Scientist: An arginine on a loop of our target, the bacterial toxin MazF, meets both a serine and a glutamate of a 70-residue minibinder.

The target sequence is: MSNSIPKRGEVWLVDLGYVAKVRPCLVISIPIEDDDRAVVTLVAHTTRPRDSRFEVNIEVRFLRPGVFDAQNLVTVPDVKLIKRLGVLTAEQLAQVEESVRFWLGLE

The starting binder is: NLLDELAQLDPEAPYSEADLKELSAAAEEAMDILYLRAKAGISNDDPESRRYIQGLVKIYDIFWRASQAQ

A model of the two together, with the target as the first chain:
């Protein structure tokens, strides 16, 4: 897995060191190629929702009950990804992406 | 203690729904401990922090296997 390039829709356990947390995160960036920076863009998962309009409730059995927080959109070095936990369906990924687009003011 | 419990987990063993709830609580505790350690300046590369991380990897592997059994 360490040689595997993260793909959109995968959920990974990630060391988010600058926020001092290890937690599940959804990959929303496209796979890098050799000339790209070795980073990945993620949406963090939390089990402590704040009932925000930017929190997306996605129910999957490989995670604890919780939400993806579209406001917690982070880019980290790919070495911070620890373990792939599972993969969201295309529909689930689209729900999170819509909230991210909304948060970022993209149409 | 939590580290001893995590070290003894067998990802290949069968787990009931009640066991999964206990593992969920253990995962939250491990994440909270890692957070507090990081806030205190202890790197996630620290040997003890890595034990918690390895415990989390085991727990999520168990969750994934359980999700595939449905």
């Amino acid at each position: 897995m360490s040689n595997s390039i993260p793909k959109r829709g995968e959920v990974w356990l990630v060391d988010l060191g600058y926020v001092a947390k290890v937690r599940p995160c959804l990959v929303i960036s496209i796979p890098i190629e050799d000339d790209d920076r070795a980073v990945v863009t993620l949406v963090a998962h939390t089990t402590r929702p704040r009932d925000s309009r930017f929190e997306v409730n996605i129910e999957v059995r490989f995670l604890r009950p919780g939400v993806f927080d579209a406001q917690n959109l982070v880019t980290v070095p790919d070495v911070k990804l620890i373990k792939r936990l599972g993969v969201l369906t295309a529909e689930q990924l689209a729900q999170v992406e819509e909230s991210v687009r909304f948060w970022l003011g993209l149409e | 203690n939590l580290l001893d419990e995590l070290a003894q987990l067998d990802p290949e063993a069968p787990y009931s729904e009640a066991d999964l709830k206990e593992l969920s609580a253990a995962a939250e505790e491990a994440m909270d401990i890692l957070y507090l350690r990081a806030k205190a300046g202890i790197s996630n590369d620290d040997p003890e922090s890595r034990r918690y991380i390895q415990g989390l990897v085991k727990i999520y592997d168990i969750f994934w296997r359980a999700s595939q059994a449905q």

Colleague: That is the target's Arg64. Binder helix 2 lies against it, while helix 3 covers hydrophobic target residues such as Phe62, Ile82 and Leu85. All structures and binding effects here are computed, not measured, and may be mistaken.

Scientist: Each trial mutates the best binder so far, the parent. Does binding rise after Ser24 to Asp, in helix 2?

Colleague: No, it is predicted to fall. Ser24 rests against target Arg64 and makes a backbone hydrogen bond with it. An acid might seem a natural partner for arginine, but the variant has no reliable placement to show such a pairing.

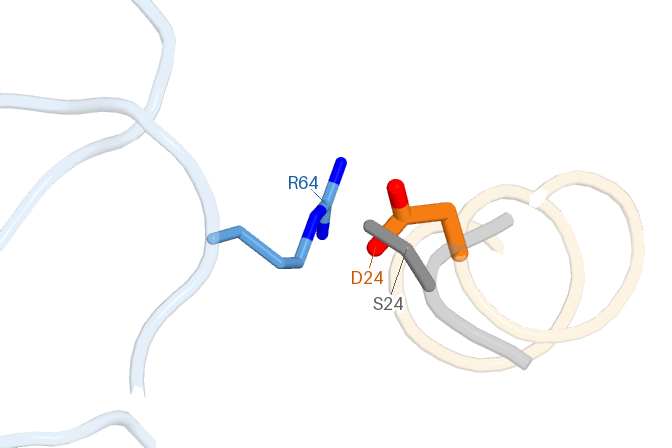
Ser24 to Asp, with the old side chain gray, the new one orange and target Arg64 blue. Here and below, any dashes link polar atoms that lie close in one sampled model; the text goes by what most predictions agree on, which may be fewer bonds.

Scientist: What does Ile53 to Tyr, in helix 3, do to affinity?

Colleague: It lowers predicted affinity sharply. Ile53 sits against target Ile82, a pairing of two branched hydrocarbons. Tyrosine may be too bulky there, though its position is uncertain.

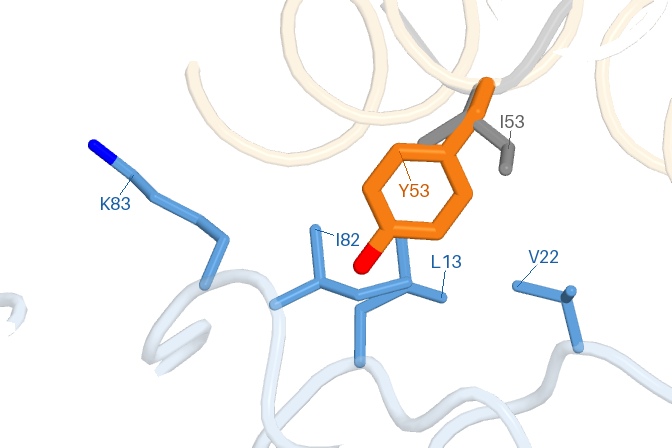
Ile53 to Tyr, overlaid on the parent's pose, near target Leu13, Val22, Ile82 and Lys83.

Scientist: Would Tyr60 to Arg, Phe63 to His and Ala66 to Val, together in helix 3, mature affinity?

Colleague: No, they erode modelled affinity severely. Tyr60 covers target Pro24, Leu63 and Leu85, Phe63 meets target Phe62, and Ala66 only grazes target Arg61. The variant cannot be placed confidently. Putting polar groups on a hydrophobic patch probably hurts, but no single mutation can be blamed.

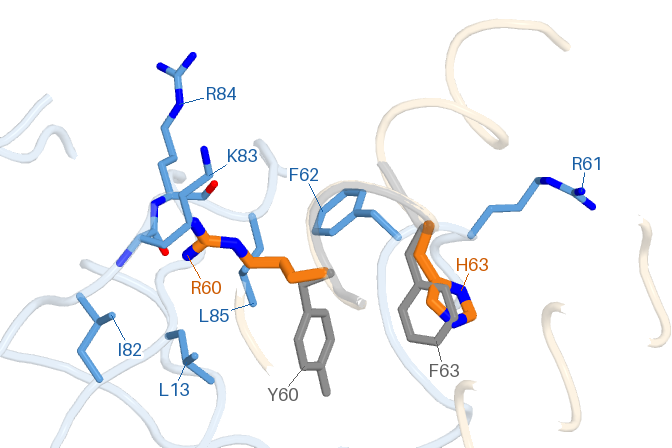
Tyr60 to Arg and Phe63 to His, overlaid on the parent's pose, near target Leu13, Phe62 and Leu85.

Scientist: Is the Ser24 to Glu variant a stronger binder than the parent?

Colleague: No, it is predicted to be weaker, with no dependable picture of what replaces serine's contact with target Arg64. Both acids fare worse, suggesting this spot suits a small, neutral side chain.

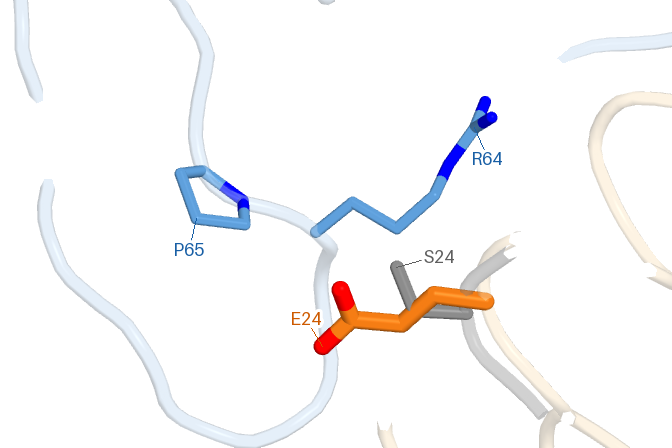
Ser24 to Glu beside target Arg64 and Pro65.

Scientist: Consider Gln70 to Tyr, at the binder's C-terminus. Does it raise, lower or preserve binding?

Colleague: It lowers computed binding. Gln70 leans on target Arg61. Aromatic rings can stack on arginine, but this variant's structure is too uncertain to show that or explain the loss.

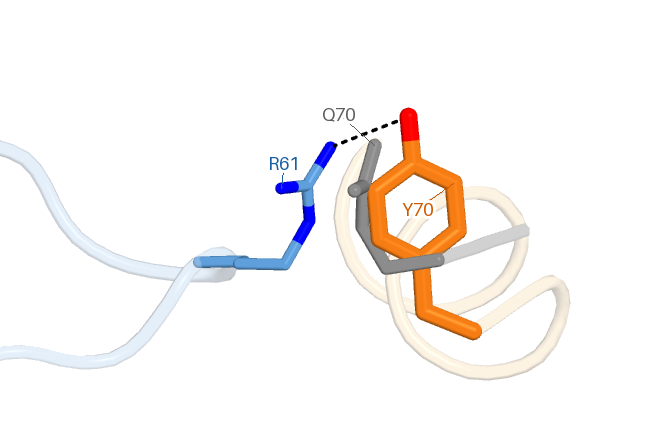
Gln70 to Tyr beside target Arg61.

Scientist: Does Leu9 to Ile, in a loop, make this a better binder?

Colleague: No, a far worse one in the prediction. Leu9 has no stable target contact and the variant has no clear binding mode, so contacts don't explain this. Branching nearer the backbone might disturb the binder's own fold.

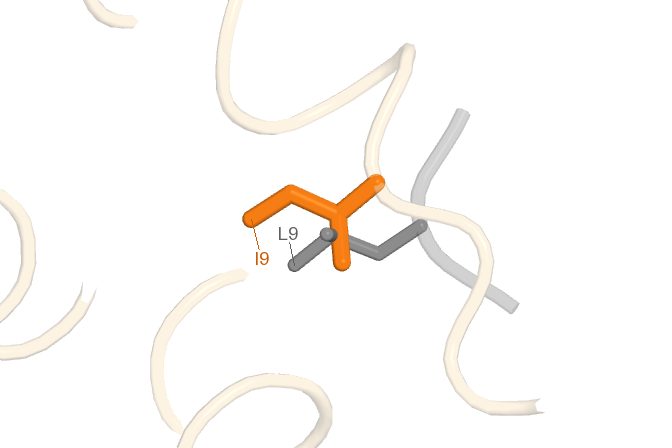
Leu9 to Ile, with no target residue close enough to draw.

Scientist: Does binding rise after Glu28 to Gln, Met31 to Glu and Tyr35 to Glu, all in helix 2?

Colleague: Yes, predicted binding rises, and all three carry forward. Position 28 trades salt bridges with target Arg48 and Arg64 for hydrogen bonds to target Thr47 and Arg64. Where Met31 only brushes the surface, Glu31 forms salt bridges with target Arg23 and Arg64. Glu35 keeps tyrosine's contact with target Lys21 and also pairs with Arg23. Elsewhere, binder Ala27 settles against Arg64, and binder Glu17 loses its bridge to target Arg61. The acids seem better placed for this basic surface, though the credit belongs to the set.

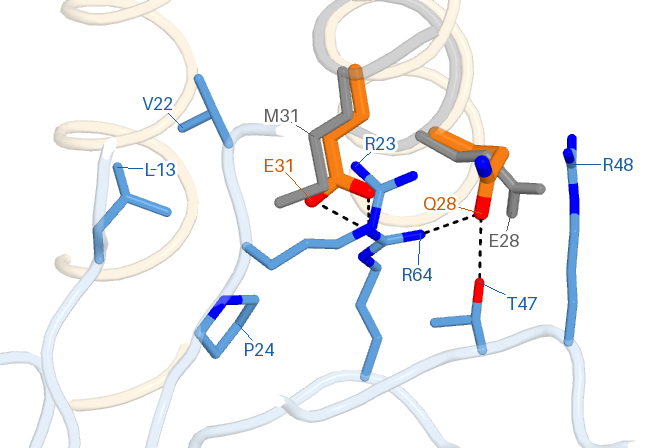
Met31 to Glu and Glu28 to Gln among target Arg23, Thr47, Arg48 and Arg64.

Scientist: What does the binder's Trp64 to Phe, in helix 3, do to affinity?

Colleague: It raises modelled affinity, giving a new parent. Both rings touch target Phe62 and Gly86, so the contacts alone don't explain the gain. The smaller aromatic may fit more comfortably.

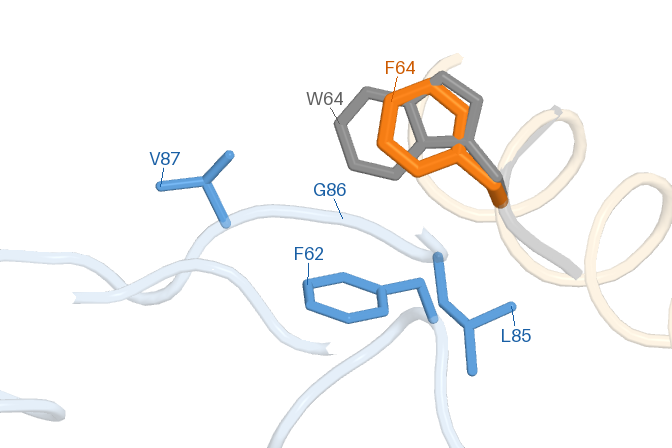
Trp64 to Phe near target Phe62, Leu85, Gly86 and Val87.

Scientist: Would Gln28 to Trp count as affinity maturation?

Colleague: No, expected affinity erodes badly. Gln28 hydrogen-bonds to target Thr47 and Arg64. Tryptophan's placement is unresolved, but its large ring probably cannot reproduce the amide's bonds.

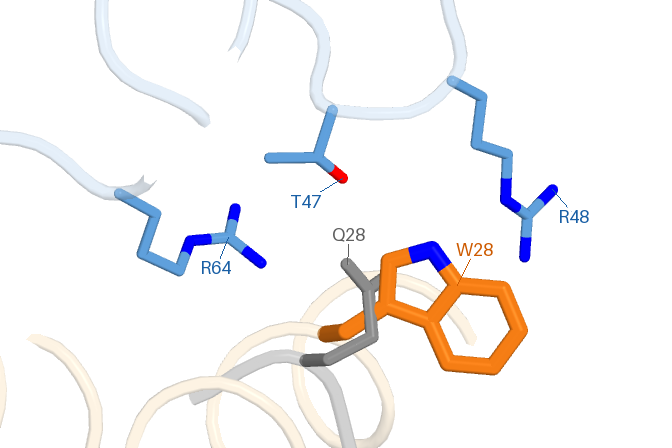
Gln28 to Trp near target Thr47, Arg48 and Arg64.

Scientist: Is the Glu31 to Leu variant stronger than the parent?

Colleague: No, it is predicted to be much weaker. Its bound structure is doubtful, but leucine cannot make glutamate's salt bridges with target Arg23 and Arg64. This single mutation suggests the charge at 31 matters in its own right.

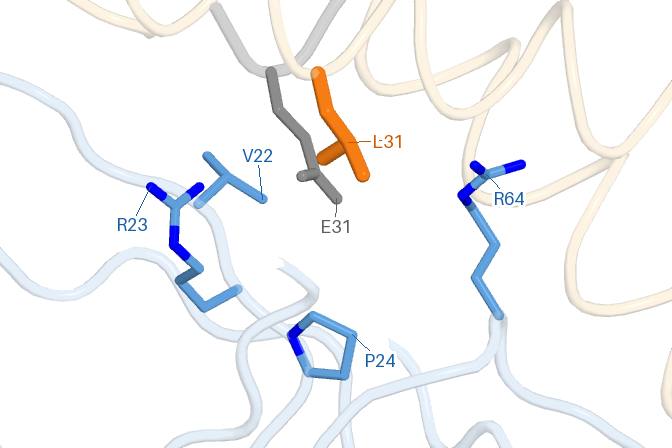
Glu31 to Leu near target Val22, Arg23, Pro24 and Arg64.

Scientist: Consider Leu56 to Lys, Phe63 to Trp and Phe64 to Leu, in helix 3. Do they raise, lower or preserve binding?

Colleague: They lower computed binding greatly. Leu56 skims target Leu13 and Val22, while both phenylalanines press on target Phe62. No trustworthy pose emerges. A charge near hydrophobic residues, an oversized ring or a lost ring could each be responsible.

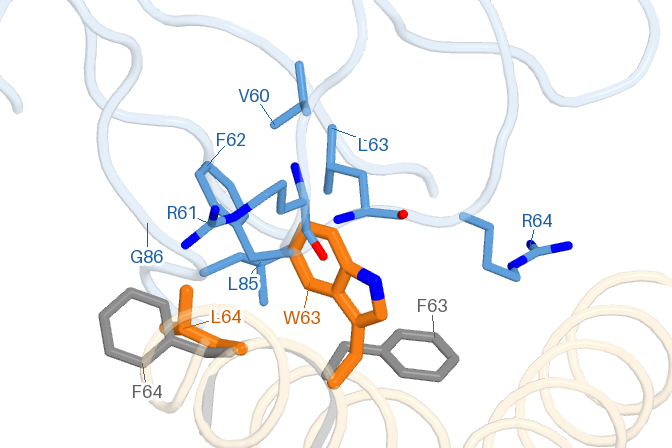
Phe63 to Trp and Phe64 to Leu, overlaid on the parent's pose, near target Phe62, Arg64 and Gly86.

Scientist: Does Phe63 to His alone make a better binder?

Colleague: No, a far worse one by prediction. Phe63 lies against target Phe62 and Arg64, whereas histidine hardly reaches Phe62. Binder Tyr60 gains contact with target Leu13, apparently without compensating. The smaller, more polar ring seems to leave the patch poorly covered.

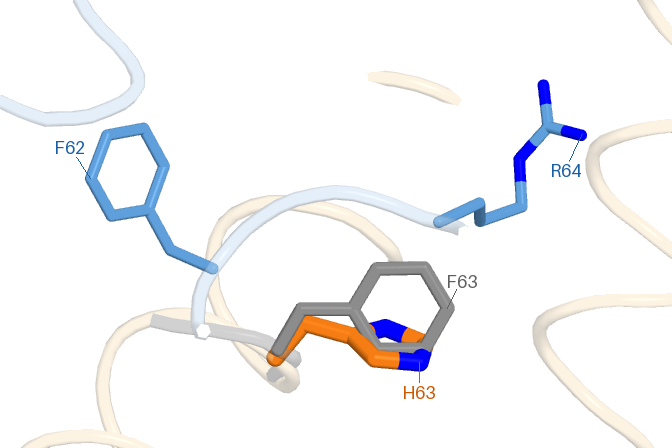
Phe63 to His beside target Phe62 and Arg64.

Scientist: Does binding rise after Ala38 to Gln, in helix 2?

Colleague: Yes, it is predicted to rise, and this becomes the parent. Either residue touches target Ala20, but now binder Glu35 and Lys39 do too, while binder Ile53 loses a contact with target Val22. The helix may sit more snugly against the Ala20 loop.

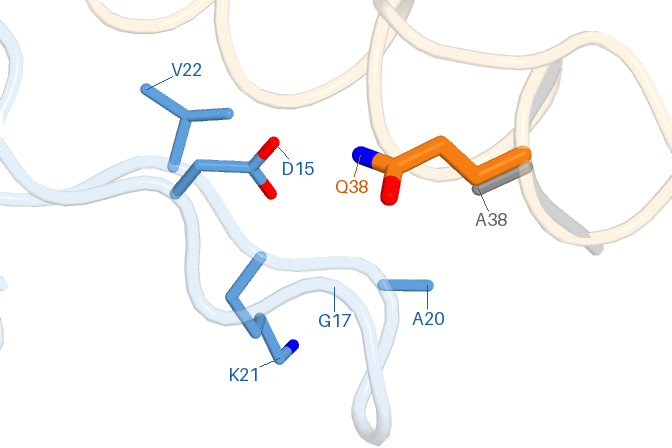
Ala38 to Gln near target Gly17, Ala20, Lys21 and Val22.

Scientist: What does Glu35 to Ala do to affinity?

Colleague: It lowers expected affinity. In this parent, Glu35 lies along target Ala20 and Lys21, and its salt bridge is with Lys21. Alanine keeps no lasting contact, so both reach and charge probably help.

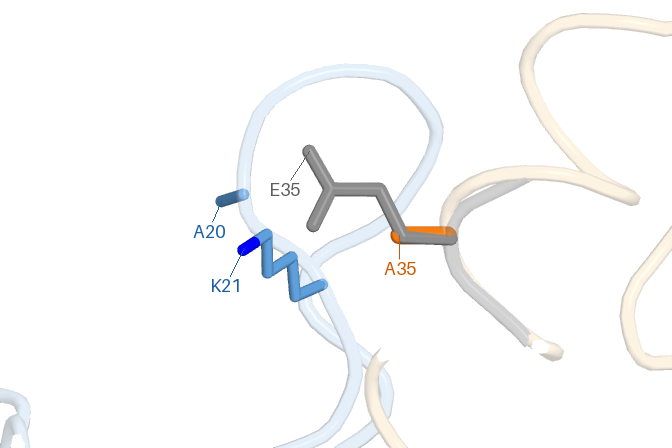
Glu35 to Ala beside target Ala20 and Lys21.

Scientist: Would Asn44 to Ile, in the loop between helices 2 and 3, mature affinity?

Colleague: No, modelled affinity stays about flat, so asparagine remains. Its hydrogen bond to target Asp15 gives way to simple packing against that residue, suggesting the bond is replaceable.

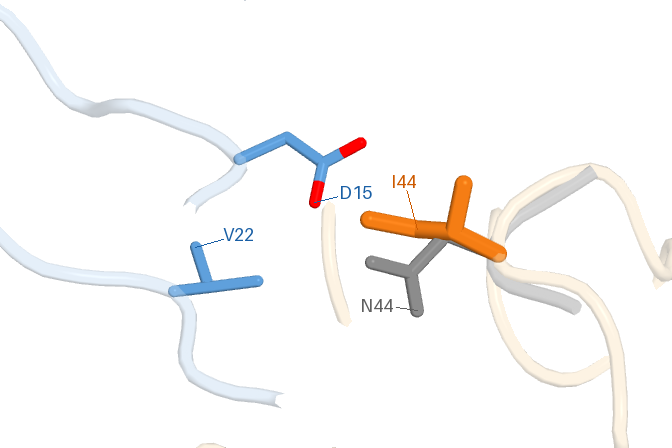
Asn44 to Ile near target Asp15 and Val22.

Scientist: Is the variant with Lys39 to Met, in helix 2, stronger than the parent?

Colleague: No, it is computed to be far weaker. Lys39 rests on target Ala20, which methionine only grazes. That small difference hardly explains so large a drop.

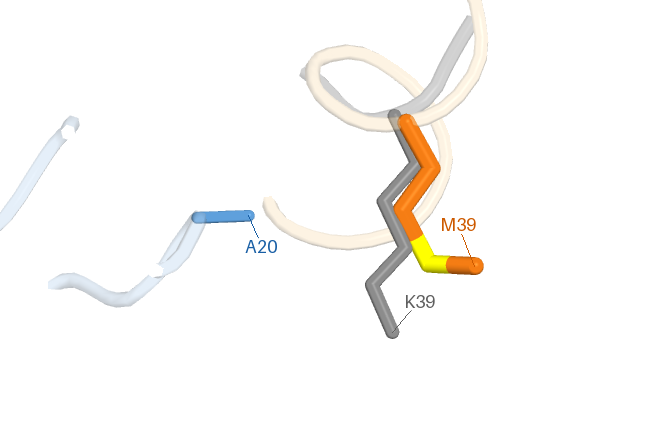
Lys39 to Met beside target Ala20.

Scientist: Consider Glu22 to Arg in helix 2 with Arg50 to Gln in helix 3. Do they raise, lower or preserve binding?

Colleague: They raise predicted binding, and both are kept. Neither position holds a target contact before or after, so the interface offers no explanation, and their effects cannot be separated.

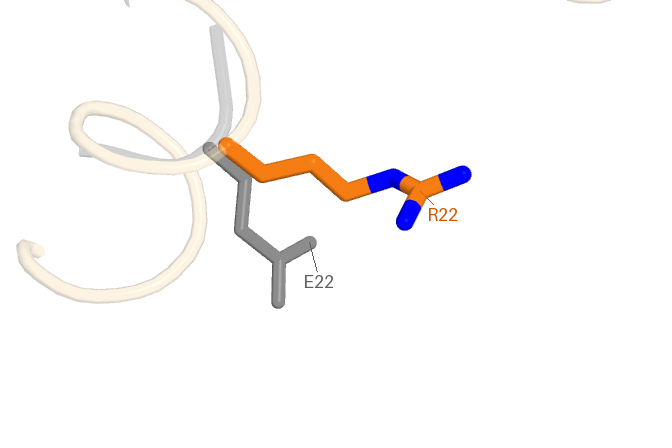
Glu22 to Arg, with no target residue close enough to draw.

Scientist: Which design is best overall?

Colleague: That one, predicted to bind far better than the start. It carries Glu22 to Arg, Glu28 to Gln, Met31 to Glu, Tyr35 to Glu, Ala38 to Gln, Arg50 to Gln and Trp64 to Phe.

Its sequence is: NLLDELAQLDPEAPYSEADLKRLSAAAQEAEDILELRQKAGISNDDPESQRYIQGLVKIYDIFFRASQAQ

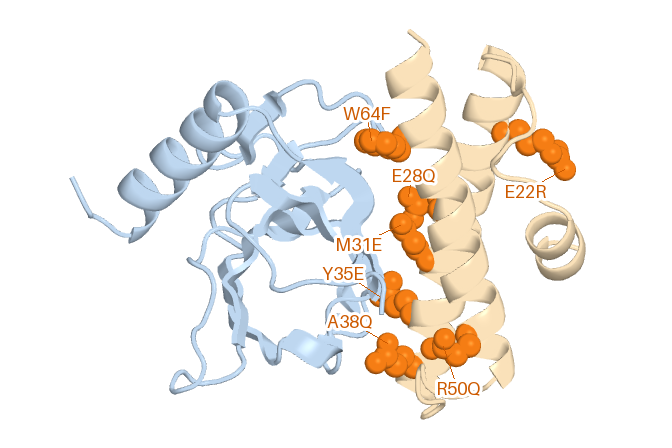
The final complex, with the target pale blue, the binder pale orange and side chains that differ from the start as orange spheres.

Scientist: So what does this target want from a binder?

Colleague: The predictions favor a polar helix 2 matched to the target's basic residues. In the final model, binder Glu31, Asp32 and Glu35 pair with target Arg64, Arg48 and Lys21 respectively. Binder Gln28 hydrogen-bonds to target Thr47 and Arg64, and binder Gln38 and Lys39 lie against target Ala20.

On helix 3 they favor hydrophobic packing: phenylalanines at 63 and 64 against target Phe62, and isoleucine at 53 against target Ile82. Binder Tyr60 covers target Pro24, Leu63 and Leu85, although no trial isolates it.

They disfavor acids at binder position 24, bulky rings at 28 or 53, histidine at 63, tyrosine at 70, and nonpolar replacements for the charges at 31, 35 or 39. They also favor keeping Leu9, where even a conservative mutation without target contact is predicted to be costly.